Editing a minibinder against a ClpX-type ZB domain

The starting design is a 65-residue minibinder, mostly helical with an extended tail, that lies against a ClpX-type ZB domain-containing protein from a Phycisphaerales bacterium. All structures and outcomes here come from prediction, and no affinity has been measured.

Target: MHDETSTGNDFFRCDFCLRGWREELPMVEGHKGSLICMECLTDACREVVIQRAGIAHEEITACTLCLQHRESQYWQRADYDHDAPGAPDLAQAQLSPAAICEQCIIQCAGMMEKDPDTNWVRPG

Starting binder: SDEAMREALMEKFKGDVAALDAYKAELKAKYKNDPEKLAQIKRVFYSVKYIFMRKKLKVHFLFPQ

Structure prediction before any mutation:
């Protein structure tokens, strides 16, 4: 998501964990300014792709990044680290309804792995 | 036009997001009773700010690639 009130790095904010952008927290942008950060992508890869423990698509209206309803597993952030760098204040720390489909997880992972400026290692 | 305003703002501020936001506040105060102008200010300043932030902060873009 884009924070239009920000003049700094938190103009780009992860839709899942709500943390603002930092150099050590690269992100992937989907449609309508939607964003997933590197750490949420790591958790999404682990939980959906590796563990096959994602959310059934019947529980999800649409993917936050591609805006489509895919008939695959989805991932959502279940909890926030309010003390993490870039975390919003407590009033903004409500659980986000954002969900990412497996197809977008795989595409984001492929993009993050190929970027020479990013030291991201896909889990598994 | 929106395009002319966008080009002028990009040339005037050259990536200075703080100055851009300060100027937005000035224009919003000036045109507070003009809903059409306020709407133009909102959409044009957002697009310029996004362009500036996109150049400064490396974000990977999933679509279109």
């Amino acid at each position: 998501m884009h924070d239009e009130t920000s003049t700094g790095n938190d103009f780009f904010r992860c839709d899942f964990c709500l943390r603002g952008w930092r150099e050590e927290l690269p992100m992937v942008e989907g449609h309508k300014g939607s964003l997933i950060c590197m750490e949420c992508l790591t958790d999404a890869c682990r939980e959906v792709v590796i563990q096959r423990a994602g959310i059934a698509h019947e529980e999800i209206t649409a993917c936050t990044l591609c805006l489509q309803h895919r008939e695959s597993q989805y991932w959502q952030r279940a909890d926030y680290d309010h003390d993490a760098p870039g975390a919003p204040d407590l009033a903004q720390a409500q659980l986000s309804p954002a969900a990412i489909c497996e197809q977008c997880i795989i595409q984001c992972a492929g993009m993050m792995e190929k970027d020479p400026d990013t030291n991201w290692v896909r889990p598994g | 036009s929106d395009e002319a305003m966008r080009e002028a703002l990009m040339e005037k501020f050259k990536g200075d997001v703080a100055a851009l936001d300060a100027y937005k506040a000035e224009l919003k105060a000036k045109y507070k009773n003009d809903p059409e102008k306020l709407a133009q200010i909102k959409r044009v300043f957002y697009s310029v700010k996004y362009i500036f932030m996109r150049k400064k902060l490396k974000v990977h873009f999933l679509f279109p690639q």

The binder's third helix rests on the start of the target chain, with binder Tyr46, Lys49, Tyr50 and Met53 covering target residues that include His2, Glu4, Phe11 and Phe12. The tail then runs along the target strand containing Met27, Val28 and Glu29, held by backbone hydrogen bonds from binder His60 and Leu62. Each candidate is made from the reference, the best design up to that point, and compared with it.

What happens with Lys49Met + Lys58Leu + Phe61Leu? The candidate scores far below the reference and is dropped. Binder Lys49, in the third helix, had hydrogen-bonded to the backbone of target Glu4 and Ser6. In the tail, Lys58 had formed a salt bridge with target Asp117, and Phe61 had rested on target Glu29. The replacements cannot make those polar side-chain bonds, and the model finds no reliable placement for the binder. With the edits made together, none can be singled out.

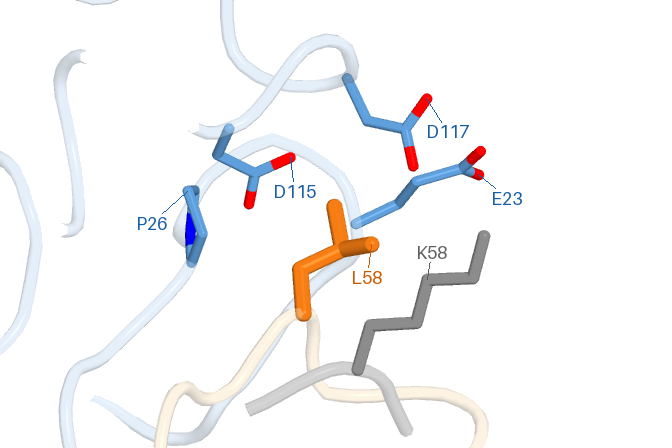
Lys58Leu near target Glu23, Pro26, Asp115 and Asp117, with the old side chain gray, the new one orange and target residues blue. Here and below, any dashes link polar atoms that lie close in one sampled model; the description keeps to bonds found in a majority of the models.

How does Leu57Pro fare, where the third helix gives way to the tail? Predicted affinity decreases sharply, so leucine stays. Binder Leu57 had nestled against target Asn9, Phe12 and Trp21, whereas the proline version has no dependable pose. Proline offers less nonpolar reach and restricts the backbone, and either could disturb this junction.

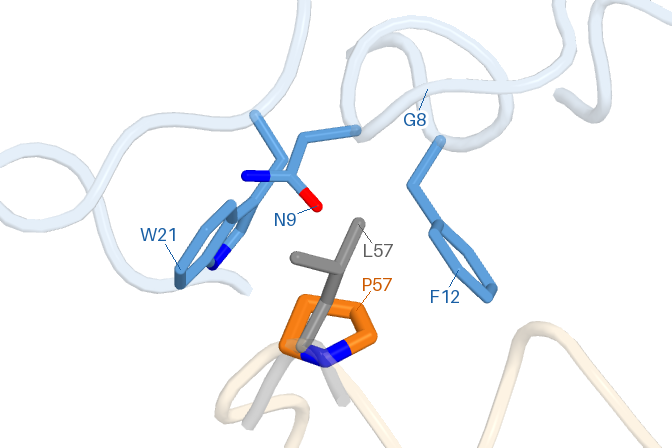
Leu57Pro beside target Gly8, Asn9, Phe12 and Trp21.

What does His60Leu do in the middle of the tail? The modelled interaction gets stronger, and this candidate becomes the reference. Binder residue 60 keeps its backbone bonds to target Met27 and Glu29 and its contact with Val28, Met112 and Asp115. It gives up histidine's hydrogen bond to target Asp115 and newly touches Met111. A patch of valine and methionines plausibly gains more from a nonpolar partner than it loses with that bond.

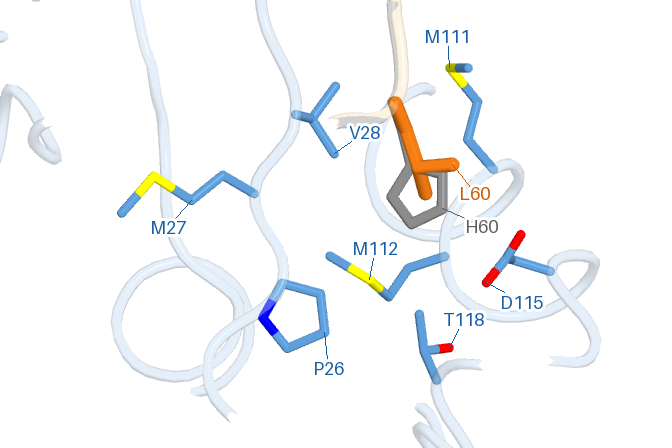
His60Leu among target Met27, Val28, Met111, Met112 and Asp115.

What about Pro64Leu, near the tip of the tail? The modelled interface deteriorates greatly, and the edit is discarded. Neither proline nor leucine holds a lasting contact with the target here, but binder Leu62 loses its contact with target Leu65. Proline's rigidity may help position the neighboring residues, though the contacts alone hardly explain so large a fall.

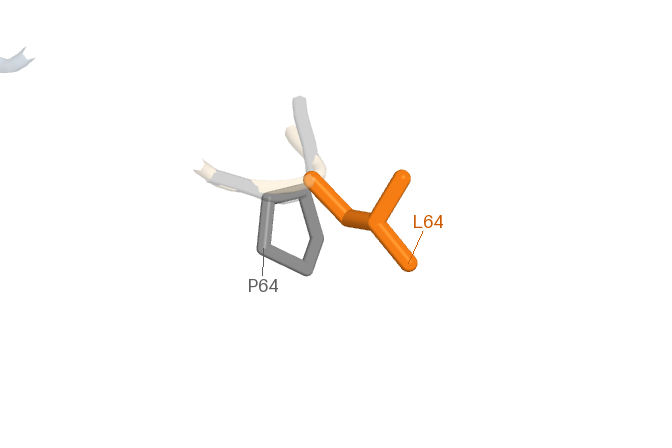
Pro64Leu, with no target residue close enough to draw.

How does the tail respond to Val59Phe? By the model, the binder is much less likely to bind, and the reference is unchanged. Binder Val59 had sat against target Phe12 and Glu29, and with phenylalanine no trustworthy pose emerges. The larger ring may not fit that space with the tail aligned as it is.

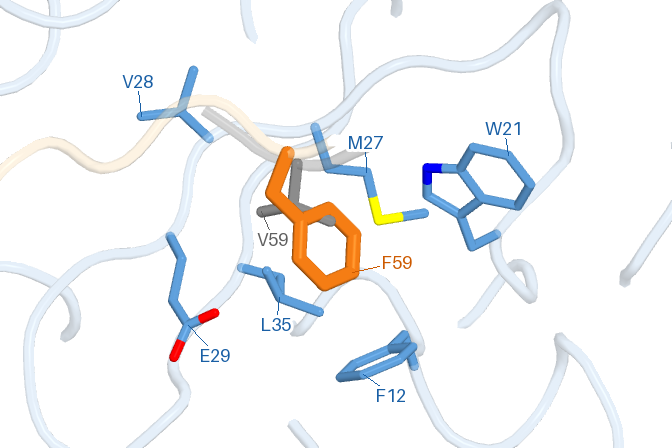
Val59Phe near target Phe12, Trp21, Glu29 and Leu35.

What comes of adding a hydroxyl group to the tail with Phe63Tyr? The candidate scores well below the reference and is set aside. Binder Phe63 had lain on target Gly30, His31 and Cys66, while tyrosine only grazes His31. The binder also moves: its Asp21 gains a bond to the backbone of target Gly8, and its Lys49 loses the one to Glu4. The site may lack room or a partner for the hydroxyl.

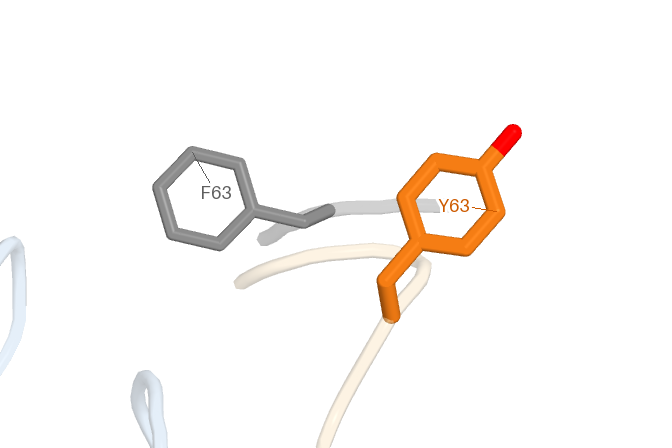
Phe63Tyr, with the old binder laid onto the new pose and no target residue near enough to draw.

What is the effect of Lys42Thr, in the third helix? Predicted affinity is essentially unchanged, and the edit is not adopted. Neither side chain keeps in contact with the target, which fits the lack of effect.

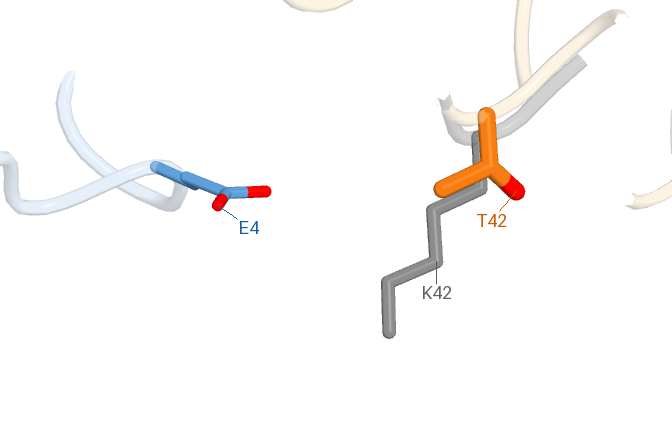
Lys42Thr near target Glu4.

And how does a larger ring do, in Phe63Trp? The modelled interaction gets much weaker, so phenylalanine remains. Tryptophan loses the hold on target Gly30, His31 and Cys66, the binder shifts, and its Lys49 no longer bonds to the backbone of target Glu4 or Ser6. Taken with the tyrosine result, this suggests a site that tolerates nothing bulkier than phenylalanine.

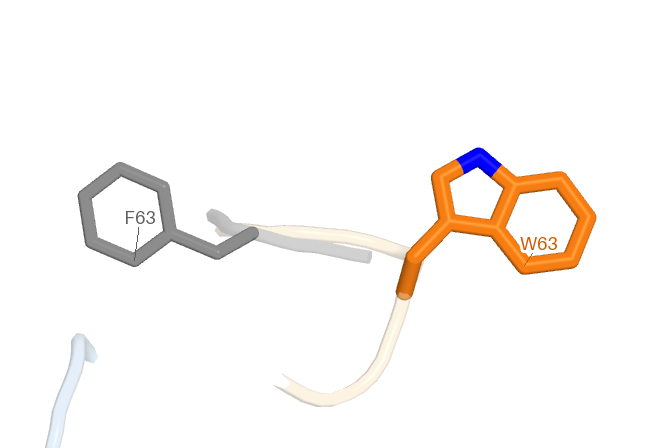
Phe63Trp, with the old binder laid onto the new pose and no target residue within drawing range.

Where does Lys58His + Val59Phe + Phe63Ser lead? The modelled interface deteriorates severely, and none of it is kept. The edits remove binder Lys58's salt bridges to target Asp115 and Asp117, enlarge the residue facing target Phe12, and take away the ring on target Gly30, His31 and Cys66. The model cannot place the result with confidence. Val59Phe was already harmful alone, so the cost of the other edits is unknown.

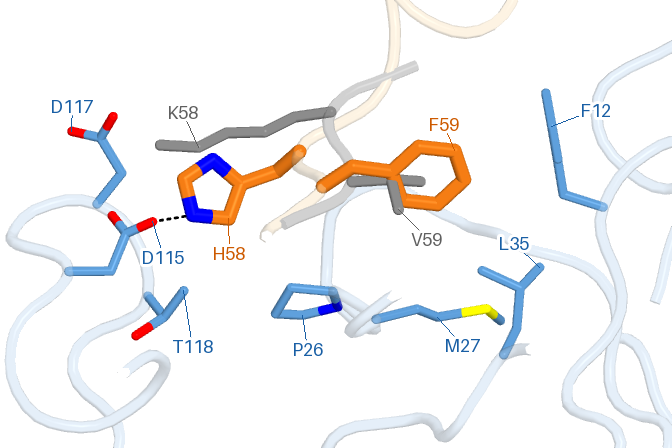
Val59Phe and Lys58His near target Phe12, Met27, Leu35, Asp115 and Asp117.

What follows from Tyr50Arg, on the third helix? Predicted affinity decreases steeply, and tyrosine is retained. Binder Tyr50 had pressed against target His2, Phe11, Phe12 and Glu29 while hydrogen-bonding to Glu29. Arginine still touches His2 and forms a salt bridge with Glu29, but leaves both phenylalanines. The new charge pair apparently cannot make up for the aromatic packing.

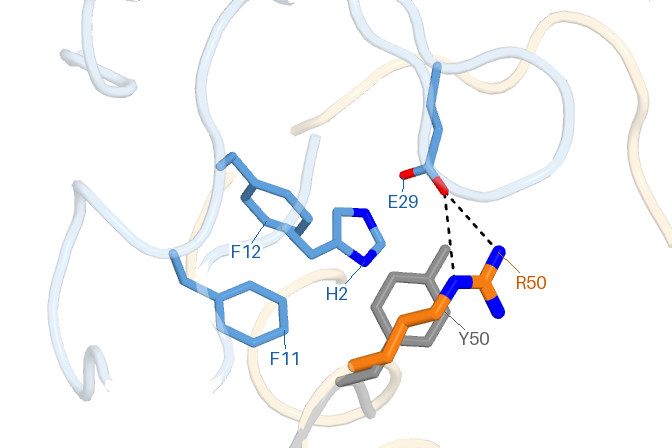
Tyr50Arg among target His2, Phe11, Phe12 and Glu29.

How does a nonpolar side chain do in Lys42Leu? The candidate scores about level with the reference, which stays in place. Like lysine and threonine, leucine makes no persistent contact with the target, so this binder position seems to matter little in the current pose.

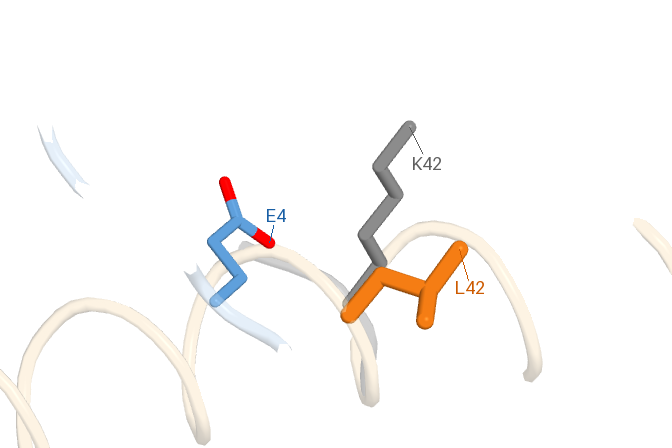
Lys42Leu near target Glu4.

What results from Arg6Ile + Lys42Thr + Val59Phe? Predicted affinity increases, and all three edits pass into the new reference. Binder residue 6, in the first helix, stays clear of the target, and Thr42 only brushes target Glu4. Phe59 rests on target Glu29, without valine's contact to Phe12.

The larger change is in the pose, as the tail slides by two residues along the target strand. Binder Lys58 now pairs with the backbone of target Met27 and Glu29, as residue 60 did before. Binder Leu60 moves to target Leu65, Cys104, Gln107 and Cys108, where Leu62 had been, and binder Lys56 reaches target Trp21. This realignment may be what makes room for Phe59. Yet Val59Phe alone was harmful, Lys42Thr alone was neutral and Arg6Ile is untested alone, so the gain belongs to the combination, and the contacts do not show why it arises.

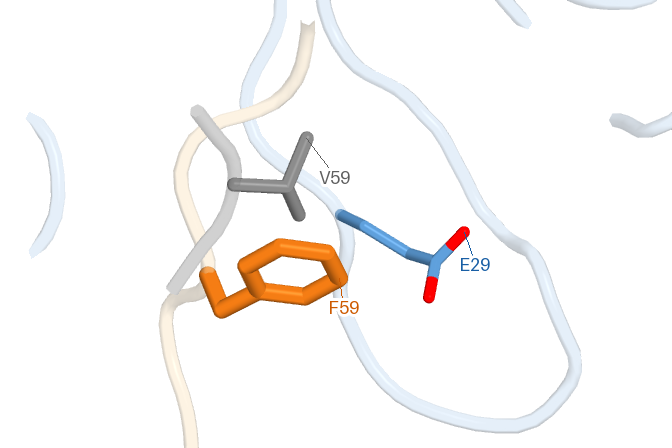
Val59Phe beside target Glu29, with the old binder laid onto the new pose.

What does Leu60Arg do in this arrangement? The model makes the binder far less likely to bind, and leucine is kept. Arginine forms a salt bridge with target Glu29 but abandons Leu65, Cys104, Gln107 and Cys108. Binder Lys58 loses its backbone pairing with the target strand, and Phe59 bonds to the Glu29 backbone instead. A charged side chain seems ill suited to the largely nonpolar pocket, and its departure may pull the tail out of line.

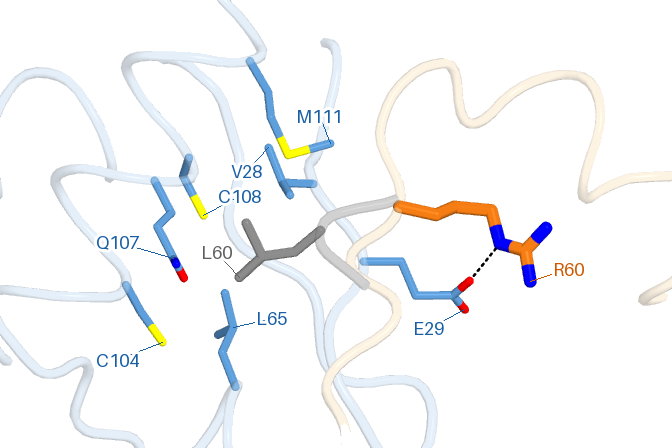
Leu60Arg near target Glu29, Leu65, Cys104, Gln107 and Cys108.

What about the shorter, neutral side chain of Lys58Asn? The candidate falls far below the reference and goes no further. Besides pairing with the strand, binder Lys58 had lain along target Met112 and formed salt bridges with Asp115 and Asp117. With asparagine the pose becomes uncertain. Asparagine could in principle make the same backbone bonds, so the missing charge and reach are the likelier cause.

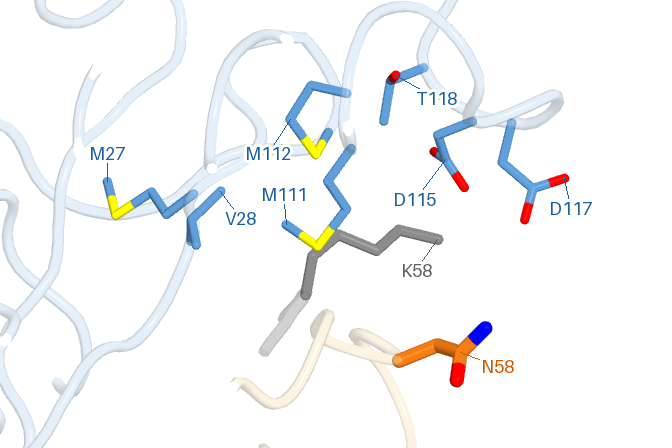
Lys58Asn near target Met112, Asp115 and Asp117, with the variant laid onto the earlier design's pose.

How does Tyr50Arg fare with the tail in its new alignment? Again the modelled interaction gets much weaker, and the edit is rejected. Binder Tyr50 still covers target His2, Phe11 and Phe12 and bonds to Glu29 in the reference, and this time the arginine version has no convincing pose. The ring appears important in both alignments.

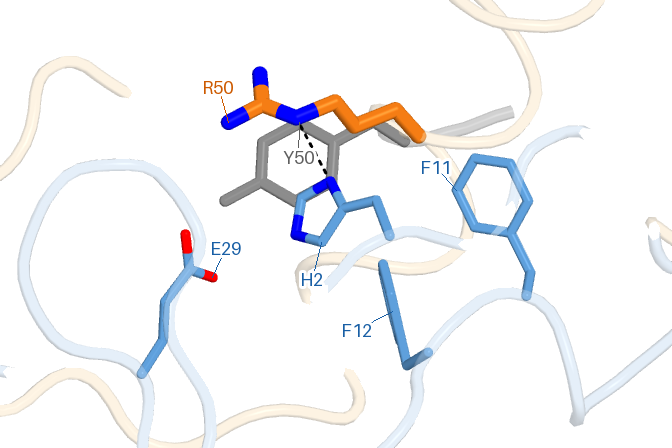
Tyr50Arg beside target His2, Phe11, Phe12 and Glu29.

What happens one helical turn away, with Tyr46His? The modelled interface improves, and the candidate becomes the reference. Histidine preserves tyrosine's packing on target His2, Glu4 and Phe11 and its hydrogen bond to His2, and adds a hydrogen bond to Glu4. Binder Lys24, in the second helix, also gains a bond to the backbone of target Glu4. The smaller ring, with its hydrogen-bonding nitrogens, probably suits this polar edge better.

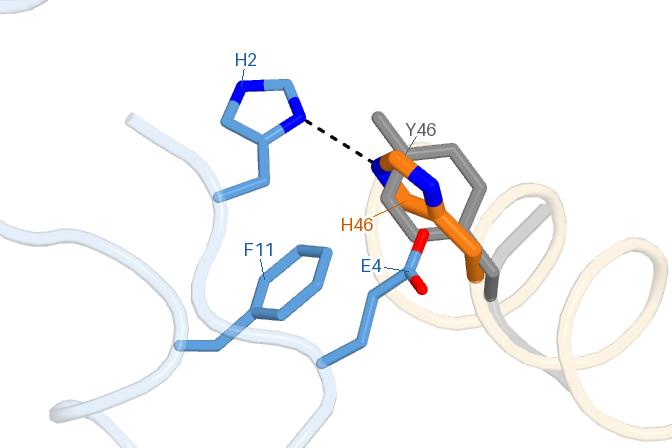
Tyr46His beside target His2, Glu4 and Phe11.

The best design overall carries Arg6Ile + Lys42Thr + Tyr46His + Val59Phe + His60Leu. It scores far above the starting design, and its interface is predicted with confidence.

Final binder: SDEAMIEALMEKFKGDVAALDAYKAELKAKYKNDPEKLAQITRVFHSVKYIFMRKKLKFLFLFPQ

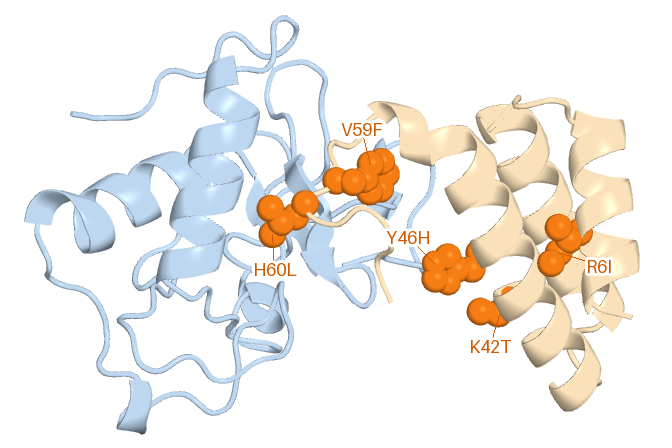
The final complex, with the target pale blue, the binder pale orange and side chains that differ from the start as orange spheres.

On the binder's third helix, the predictions favor tyrosine at 50, covering target Phe11 and Phe12 while bonding to Glu29, and histidine at 46, bonding to target His2 and Glu4. Binder position 42 made little difference when edited alone.

In the tail, they favor backbone pairing with target Met27 and Glu29, with side chains matched to the neighboring patches. In the final alignment that means leucine at 57 against target Phe12, a long, positive lysine at 58 for target Asp115 and Asp117, and leucine at 60 in the pocket by target Cys104 and Cys108. Binder Phe61 now occupies the site at target Gly30, His31 and Cys66, where rings larger than phenylalanine did poorly at position 63 in the earlier alignment.

The predictions disfavor trading packing at binder 50 or 60 for a salt bridge to target Glu29, or shortening and neutralizing Lys58. In the earlier alignment they also disfavor adding proline at 57 or replacing it with leucine at 64. Phenylalanine at 59 is favored only with its companion edits and the shifted tail, so a side chain is best judged in the pose it will occupy.